# Designing a nanobody against an endonuclease

The target is an endonuclease, with the sequence: MSETPWWLYLLDCDGRLYTGISTDPQRRYQEHLSGGPKGARFTRAATQVSLLWSAEIGDRSLALRAEHRLRKLPRTRKLAVIEASLDGPAIKTLLSL

The starting nanobody, numbered sequentially along its chain, is: QVQLVETGGGLVQPGGSLKLSCAASGSSISRYAMGWYRQAPGKQRELVATMTRRGIILSEDSVKGRFTISRDNAKNTVYLQMNSLKPEDTAVYYCNARPPYRIGVQYWGQGTQVTVSS

Structure prediction before any mutation:
Amino acid sequence: MSETPWWLYLLDCDGRLYTGISTDPQRRYQEHLSGGPKGARFTRAATQVSLLWSAEIGDRSLALRAEHRLRKLPRTRKLAVIEASLDGPAIKTLLSL
Amino acid sequence: QVQLVETGGGLVQPGGSLKLSCAASGSSISRYAMGWYRQAPGKQRELVATMTRRGIILSEDSVKGRFTISRDNAKNTVYLQMNSLKPEDTAVYYCNARPPYRIGVQYWGQGTQVTVSS
Repeated sequence: MSETPWWLYLLDCDGRLYTGISTDPQRRYQEHLSGGPKGARFTRAATQVSLLWSAEIGDRSLALRAEHRLRKLPRTRKLAVIEASLDGPAIKTLLSL
Repeated sequence: QVQLVETGGGLVQPGGSLKLSCAASGSSISRYAMGWYRQAPGKQRELVATMTRRGIILSEDSVKGRFTISRDNAKNTVYLQMNSLKPEDTAVYYCNARPPYRIGVQYWGQGTQVTVSS
């Protein structure tokens, strides 16, 4: 059986966007929300954390490449990805994967 | 909920132009992110361009500068202007509507064939 796929996601942290990957975006979001040692340095200081968008990507290597490319997009582009509700195939096309 | 019908496909020479139309009914396109996808023979359907409800455009790299998505909310119609067409653009082109905040929910038209051949 295939391994659990990796997802790409975007959080809002007090109005700032955070890009991440996880095999379980909801669990990872809860870790960020808790502010504990499992949270990212970027999110630990935030008082409001919301999961804005996620999409299934594939294996870890592909997800890491997707994360890198999405992180480099301007804020306006990241917001458009969220508003357009792009799914996995669509975001992979947008990021040339 | 929303029904989408594409028109404007056809046969065109390399370097030529076509304008595709997507007429929507049953709901206003102002409620959706509207997009164009294409599927070439033997390939998976891929994003060409999408436009958010507020008009922000995302396009794949191979069509930037050549294809322009637009919408006319009053006519409930979305367009794809295709310039400088190449044989690699040959595909069935589909209109797509995605409501915000409903992951996995999307609506498709039946497609229109675009063929770029000398």

All structures and binding effects described here come from computation, not from experiment.

## Trial 1: L to G at position 58

What happens when the binder's L58, in CDR2, loses its side chain?

Result: Predicted affinity is far lower. L58 rests against target R77, A80, V81 and L94, and with glycine no reliable pose emerges. The leucine probably anchors the binder on this largely nonpolar patch.

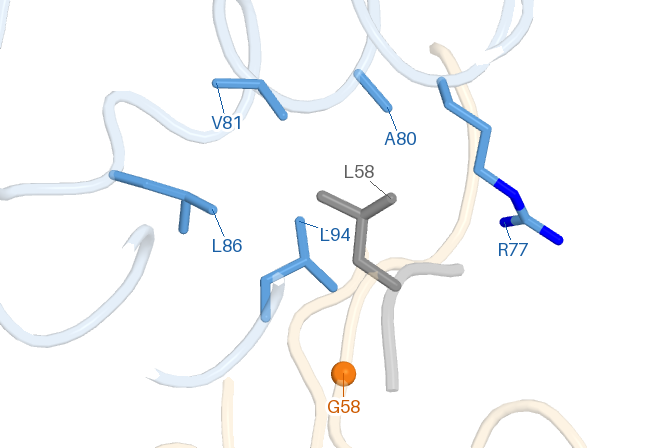
L to G at position 58, overlaid on the earlier pose, with the old side chain gray, the new residue orange and target R77, A80, V81, L86 and L94 blue. These views use one predicted model apiece and draw its polar contacts as dashes; a bond that most other predictions lack is treated as absent in the text.

## Trial 2: Y to M at position 101

Can flexible methionine stand in for an aromatic ring in CDR3?

Result: Predicted affinity is essentially unchanged, and the working design keeps Y101. Either residue only grazes target S85, so little seems to depend on the ring in this design.

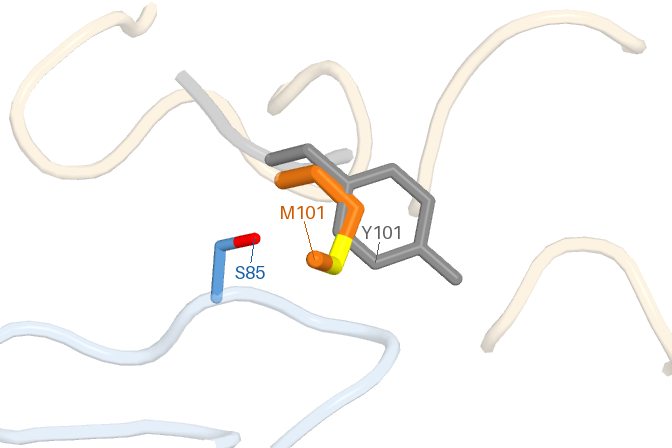
Y to M at position 101, beside target S85.

## Trial 3: L to Q at position 58

Would a polar side chain of roughly leucine's size serve here?

Result: The variant is predicted to bind far worse, so L58 stays. Glutamine, like glycine, leaves the pose uncertain. The patch around target A80, V81 and L94 apparently needs nonpolar character as well as bulk.

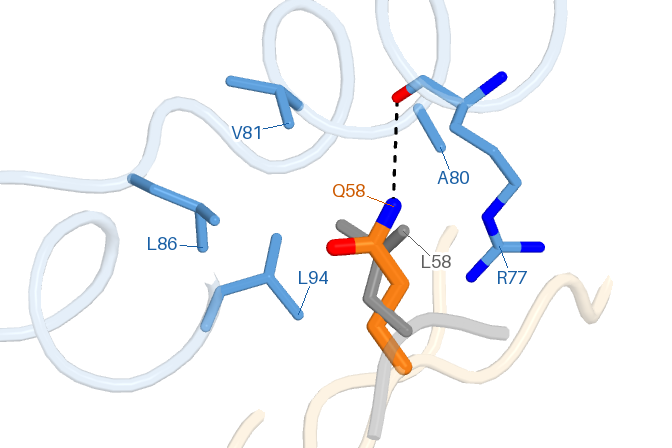
L to Q at position 58, with target R77, A80, V81, L86 and L94.

## Trial 4: R to T at position 53

What does trading this CDR2 arginine for a small, neutral residue do?

Result: The mutation is computed to be about neutral and is not adopted. Neither residue makes lasting contact with the target, although binder Y101 now leans on target E83.

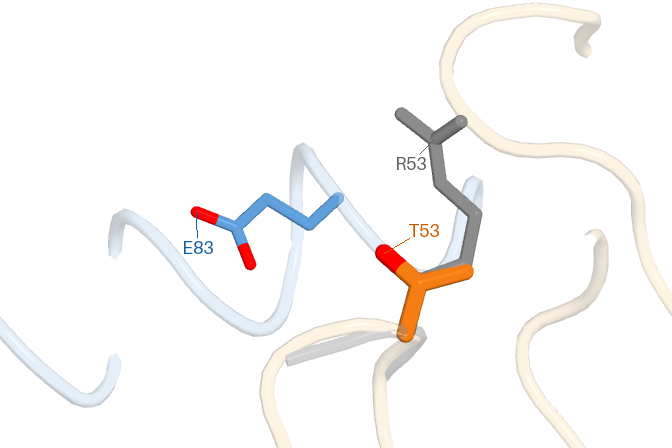
R to T at position 53, near target E83.

## Trial 5: I to F at position 57

How does a larger hydrophobic residue fare next to binder L58?

Result: It is predicted to bind worse, and I57 remains. Isoleucine only brushes target R77, yet phenylalanine leaves the binder without a dependable pose. So light a contact does not explain the loss.

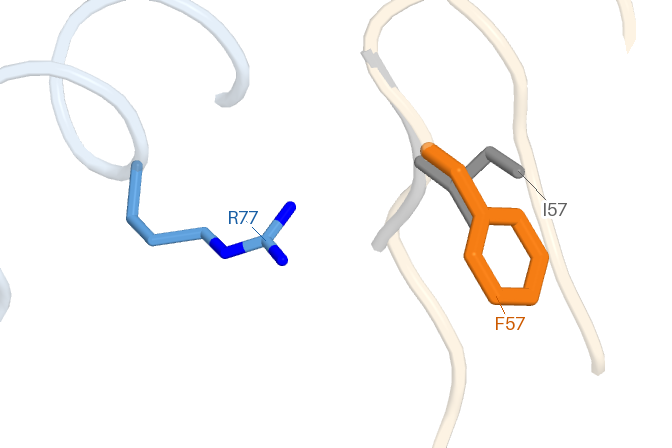
I to F at position 57, near target R77.

## Trial 6: I to P at position 103

What follows from putting proline into this part of CDR3?

Result: Predicted affinity is higher, and P103 enters the working design. Neither residue touches the target consistently, so contacts offer no explanation. Proline restricts the backbone and may steady the loop in a useful shape.

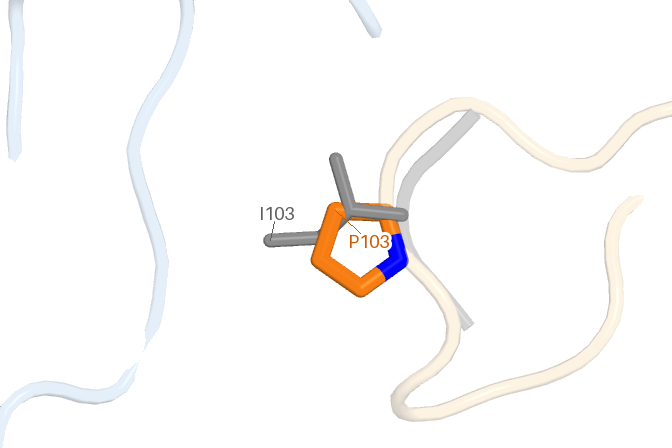
I to P at position 103, with no target residue close enough to be drawn.

## Trial 7: T to D at position 52

How does a negative charge suit this CDR2 position?

Result: The mutation is computed to be unfavorable and is dropped. T52 sits against target A80 and E83, whereas aspartate keeps only E83, placing like charges together. That mismatch may outweigh the new bonds to E83, a salt bridge from binder R53 and a hydrogen bond from binder Y101.

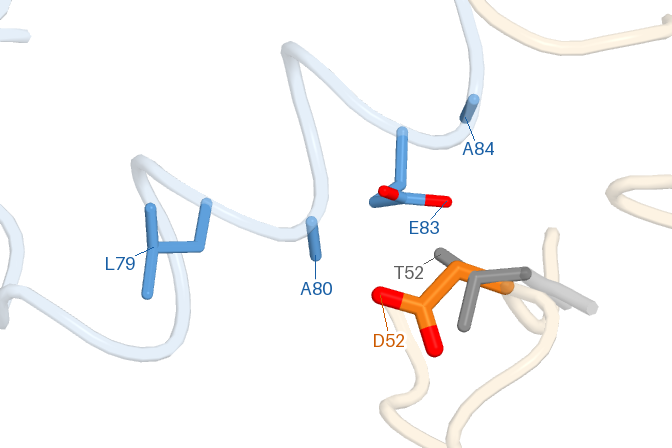
T to D at position 52, with target L79, A80, E83 and A84.

## Trial 8: T to K at position 52

What about a positive charge in the same place?

Result: Predicted affinity is much lower, so T52 stays. Lysine could in principle pair with target E83, but no convincing pose is found. The space beside target A80 probably suits a compact, uncharged residue.

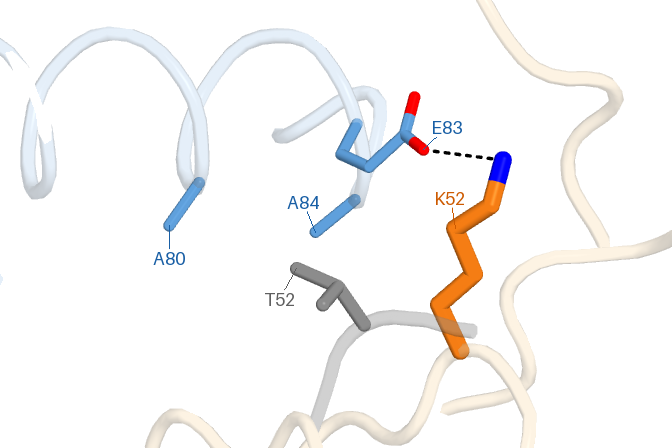
T to K at position 52, with target A80, E83 and A84.

## Trial 9: P to A at position 100

What happens when this CDR3 proline gives way to alanine?

Result: The variant is predicted to bind far better and becomes the working design. P100 only skims target S85, while A100 nestles against target E83. Binder R53 gains a salt bridge and a backbone hydrogen bond to E83, and binder Y101 bonds to E83 backbone to backbone. Removing the proline ring plausibly lets the loop settle closer.

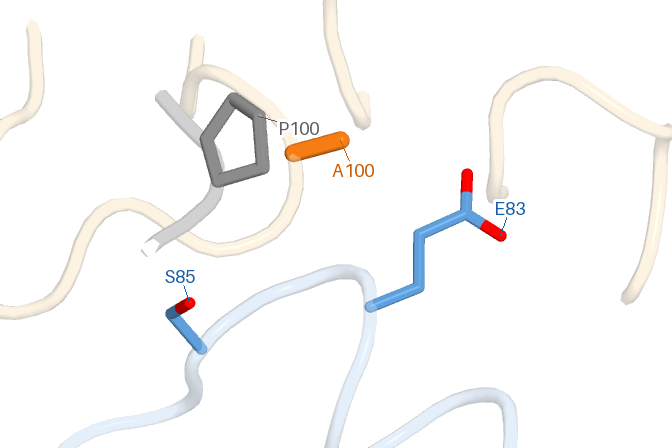
P to A at position 100, with target E83 and S85.

## Trial 10: R to F at position 98

Can an aromatic ring replace this CDR3 arginine?

Result: Predicted affinity is lower, and R98 is retained. Arginine hydrogen-bonds to the backbone of target S85, lies against L86 and forms a salt bridge with D87. Phenylalanine offers only nonpolar contact with target A84 and S85, and binder Y101 and R102 lose their backbone bonds. New packing by binder A33 and T50 apparently cannot compensate.

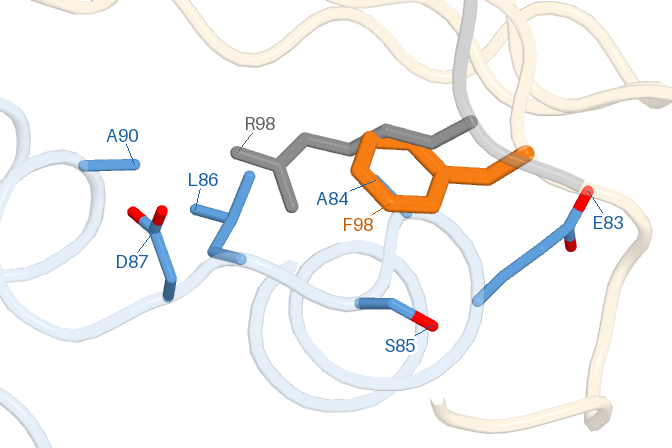
R to F at position 98, with target E83, A84, S85, L86, D87 and A90.

## Trial 11: Y to W at position 101

How does a larger ring fare in the present CDR3?

Result: The mutation is computed to be strongly unfavorable, so Y101 stays. Tyrosine now lies against target I82 and E83 and bonds to the E83 backbone, whereas tryptophan keeps no stable contact. Binder R53 and R102 lose their bonds, while R54, I57 and Q106 form new ones. Methionine was tolerated before this position engaged, and the closer fit may leave no room for tryptophan.

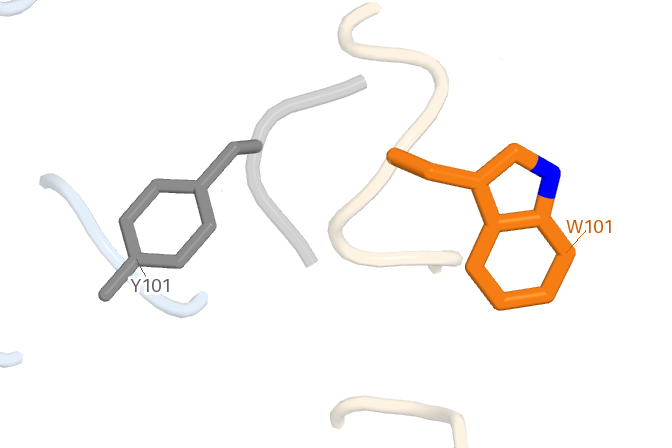
Y to W at position 101, with the old binder overlaid on the new pose and no target residue near enough to be drawn.

## Trial 12: R to Y at position 53

With binder R53 now engaging target E83, what does tyrosine do there?

Result: This variant is predicted to bind much worse and is set aside. Tyrosine touches E83 but loses both the salt bridge and the backbone hydrogen bond. Binder T52 and R54 pick up bonds to E83, while Y101 and R102 lose theirs to the target. The ring may disturb how the loops meet around E83.

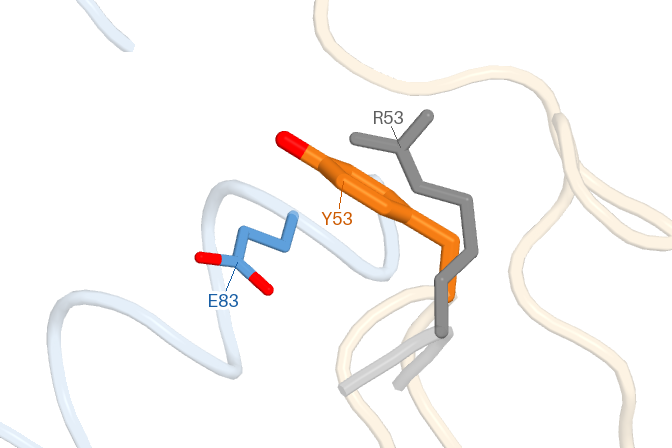
R to Y at position 53, beside target E83.

## Trial 13: R to L at position 98

Would an aliphatic side chain do the job at position 98?

Result: Predicted affinity is far lower, and R98 stays. Leucine cannot bond to target S85 or pair with D87, and the pose becomes uncertain. Together with phenylalanine, it suggests that this site needs arginine's polar tip.

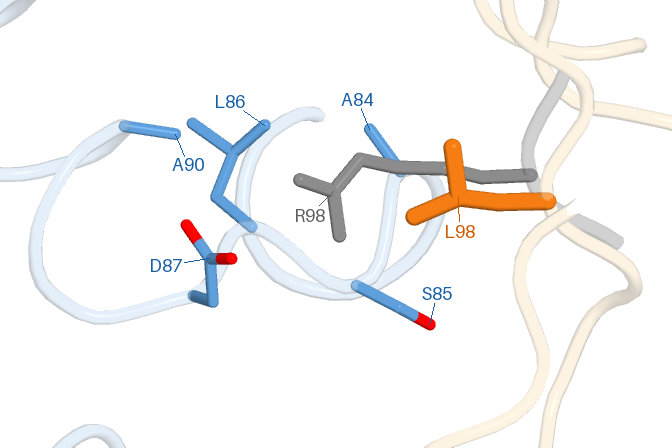
R to L at position 98, with target A84, S85, L86, D87 and A90.

## Trial 14: I to V at position 56

What does trimming one carbon from this CDR2 side chain do?

Result: The mutation is computed to be favorable, and V56 joins the working design. Both residues rest on target A80, so the contacts do not account for the gain. Valine may simply fit more comfortably against the helix.

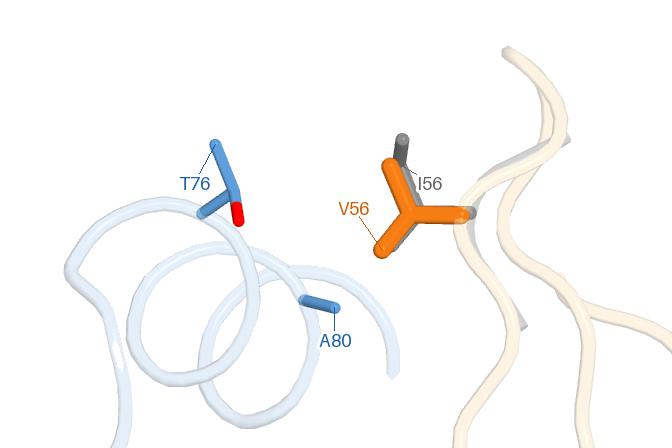
I to V at position 56, with target T76 and A80.

## Trial 15: T to D at position 52

How does aspartate fare now that A100 and V56 are in place?

Result: It is predicted to bind far worse, so T52 is kept. Aspartate again gives up target A80 and stays beside E83. Binder R53 and Y101 also lose their backbone bonds to E83, and R98 leaves target L86. With more built around E83, a neighboring negative charge seems to cost more.

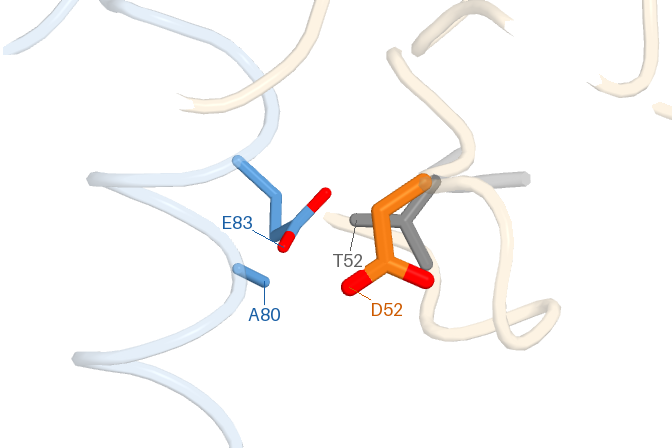
T to D at position 52, with target A80 and E83.

## Trial 16: A to S at position 100

What difference does an added hydroxyl make here?

Result: Predicted affinity is much lower, and A100 stays. Alanine sits snugly on target E83, but serine only brushes E83 and S85. Binder Y101 gains a backbone hydrogen bond to S85, while binder R53 loses its salt bridge. The position appears to favor a small nonpolar residue without proline's constraint.

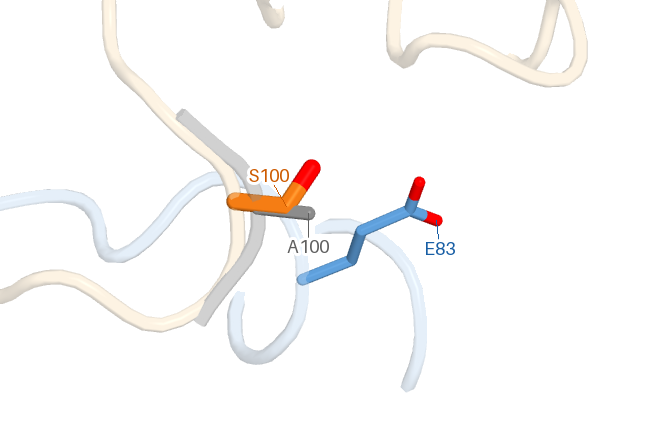
A to S at position 100, beside target E83.

## Trial 17: R to K at position 53

Is lysine interchangeable with arginine here?

Result: The variant is predicted to bind about equally well, and the working design keeps R53. Lysine retains the backbone hydrogen bond to target E83 without the salt bridge. Since tyrosine lost both, the backbone bond may matter more.

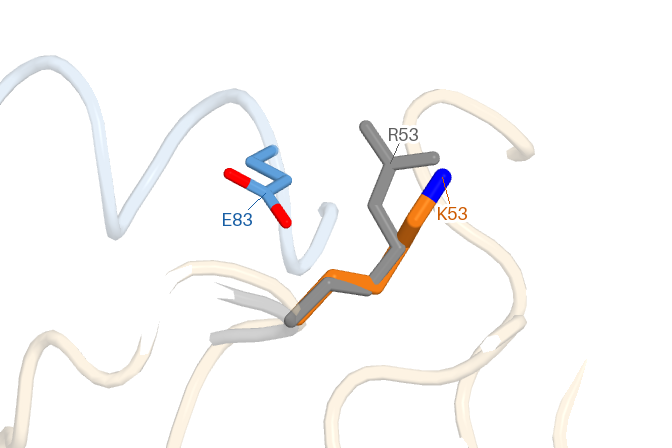
R to K at position 53, beside target E83.

## Trial 18: T to F at position 52

How does a large, uncharged side chain suit this spot?

Result: The mutation is computed to be unfavorable and is not kept. Phenylalanine holds on to target A80 and reaches A84 and L86, but leaves E83. Despite new contacts by binder L47, R53 and P103, binder A33 and V56 lose their packing and R53 its backbone bond. The ring probably pushes its neighbors out of place.

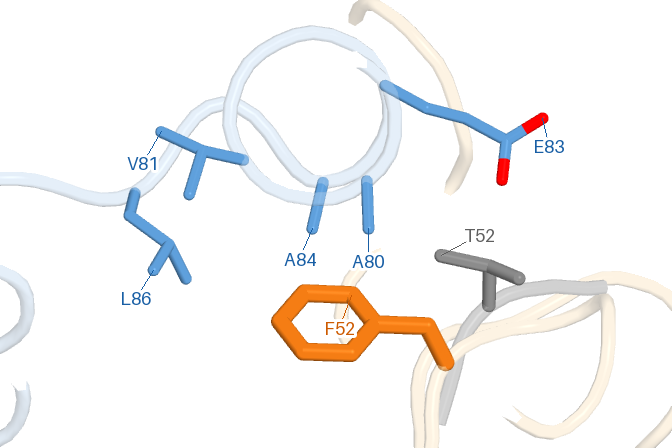
T to F at position 52, with target A80, V81, E83, A84 and L86.

## The final design

The best design carries I to P at position 103, P to A at position 100 and I to V at position 56. It is predicted to bind far better than the start, with a confidently modelled interface.

Its sequence is: QVQLVETGGGLVQPGGSLKLSCAASGSSISRYAMGWYRQAPGKQRELVATMTRRGVILSEDSVKGRFTISRDNAKNTVYLQMNSLKPEDTAVYYCNARPAYRPGVQYWGQGTQVTVSS

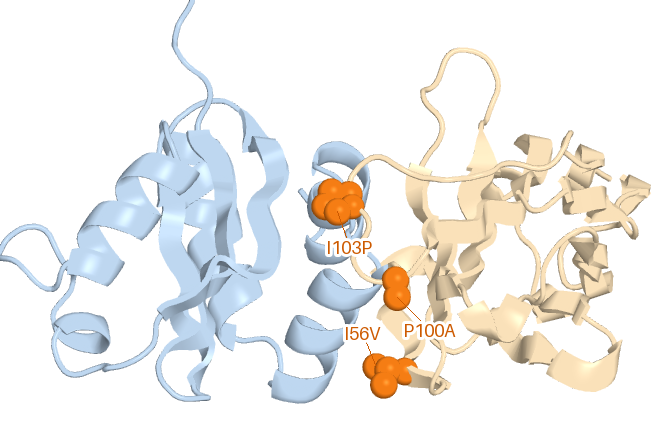
The final complex, with the target pale blue, the binder pale orange and the side chains that differ from the start as orange spheres.

## What this target wants from a binder

Against the helical surface around target A80, the predictions favor nonpolar bulk at binder position 58, as leucine supplies, with compact valine at 56 and small, uncharged threonine at 52.

Around target E83, they favor alanine at binder position 100, tyrosine at 101 and arginine or lysine at 53, an arrangement that supports backbone hydrogen bonds. For the target's S85 to D87 loop, they favor arginine at binder position 98, with R102 adding a backbone bond to S85. Proline at 103 is favored without direct contact. Binder A33, L47, E60 and D61 complete the interface, meeting target A84, A90, T93 and S96, but their preferences are untested.

The predictions argue against glycine or glutamine at binder position 58, charge or bulk at 52, hydrophobic replacements at 98, and proline or serine at 100. They also disfavor tyrosine at 53, phenylalanine at 57 and tryptophan at 101.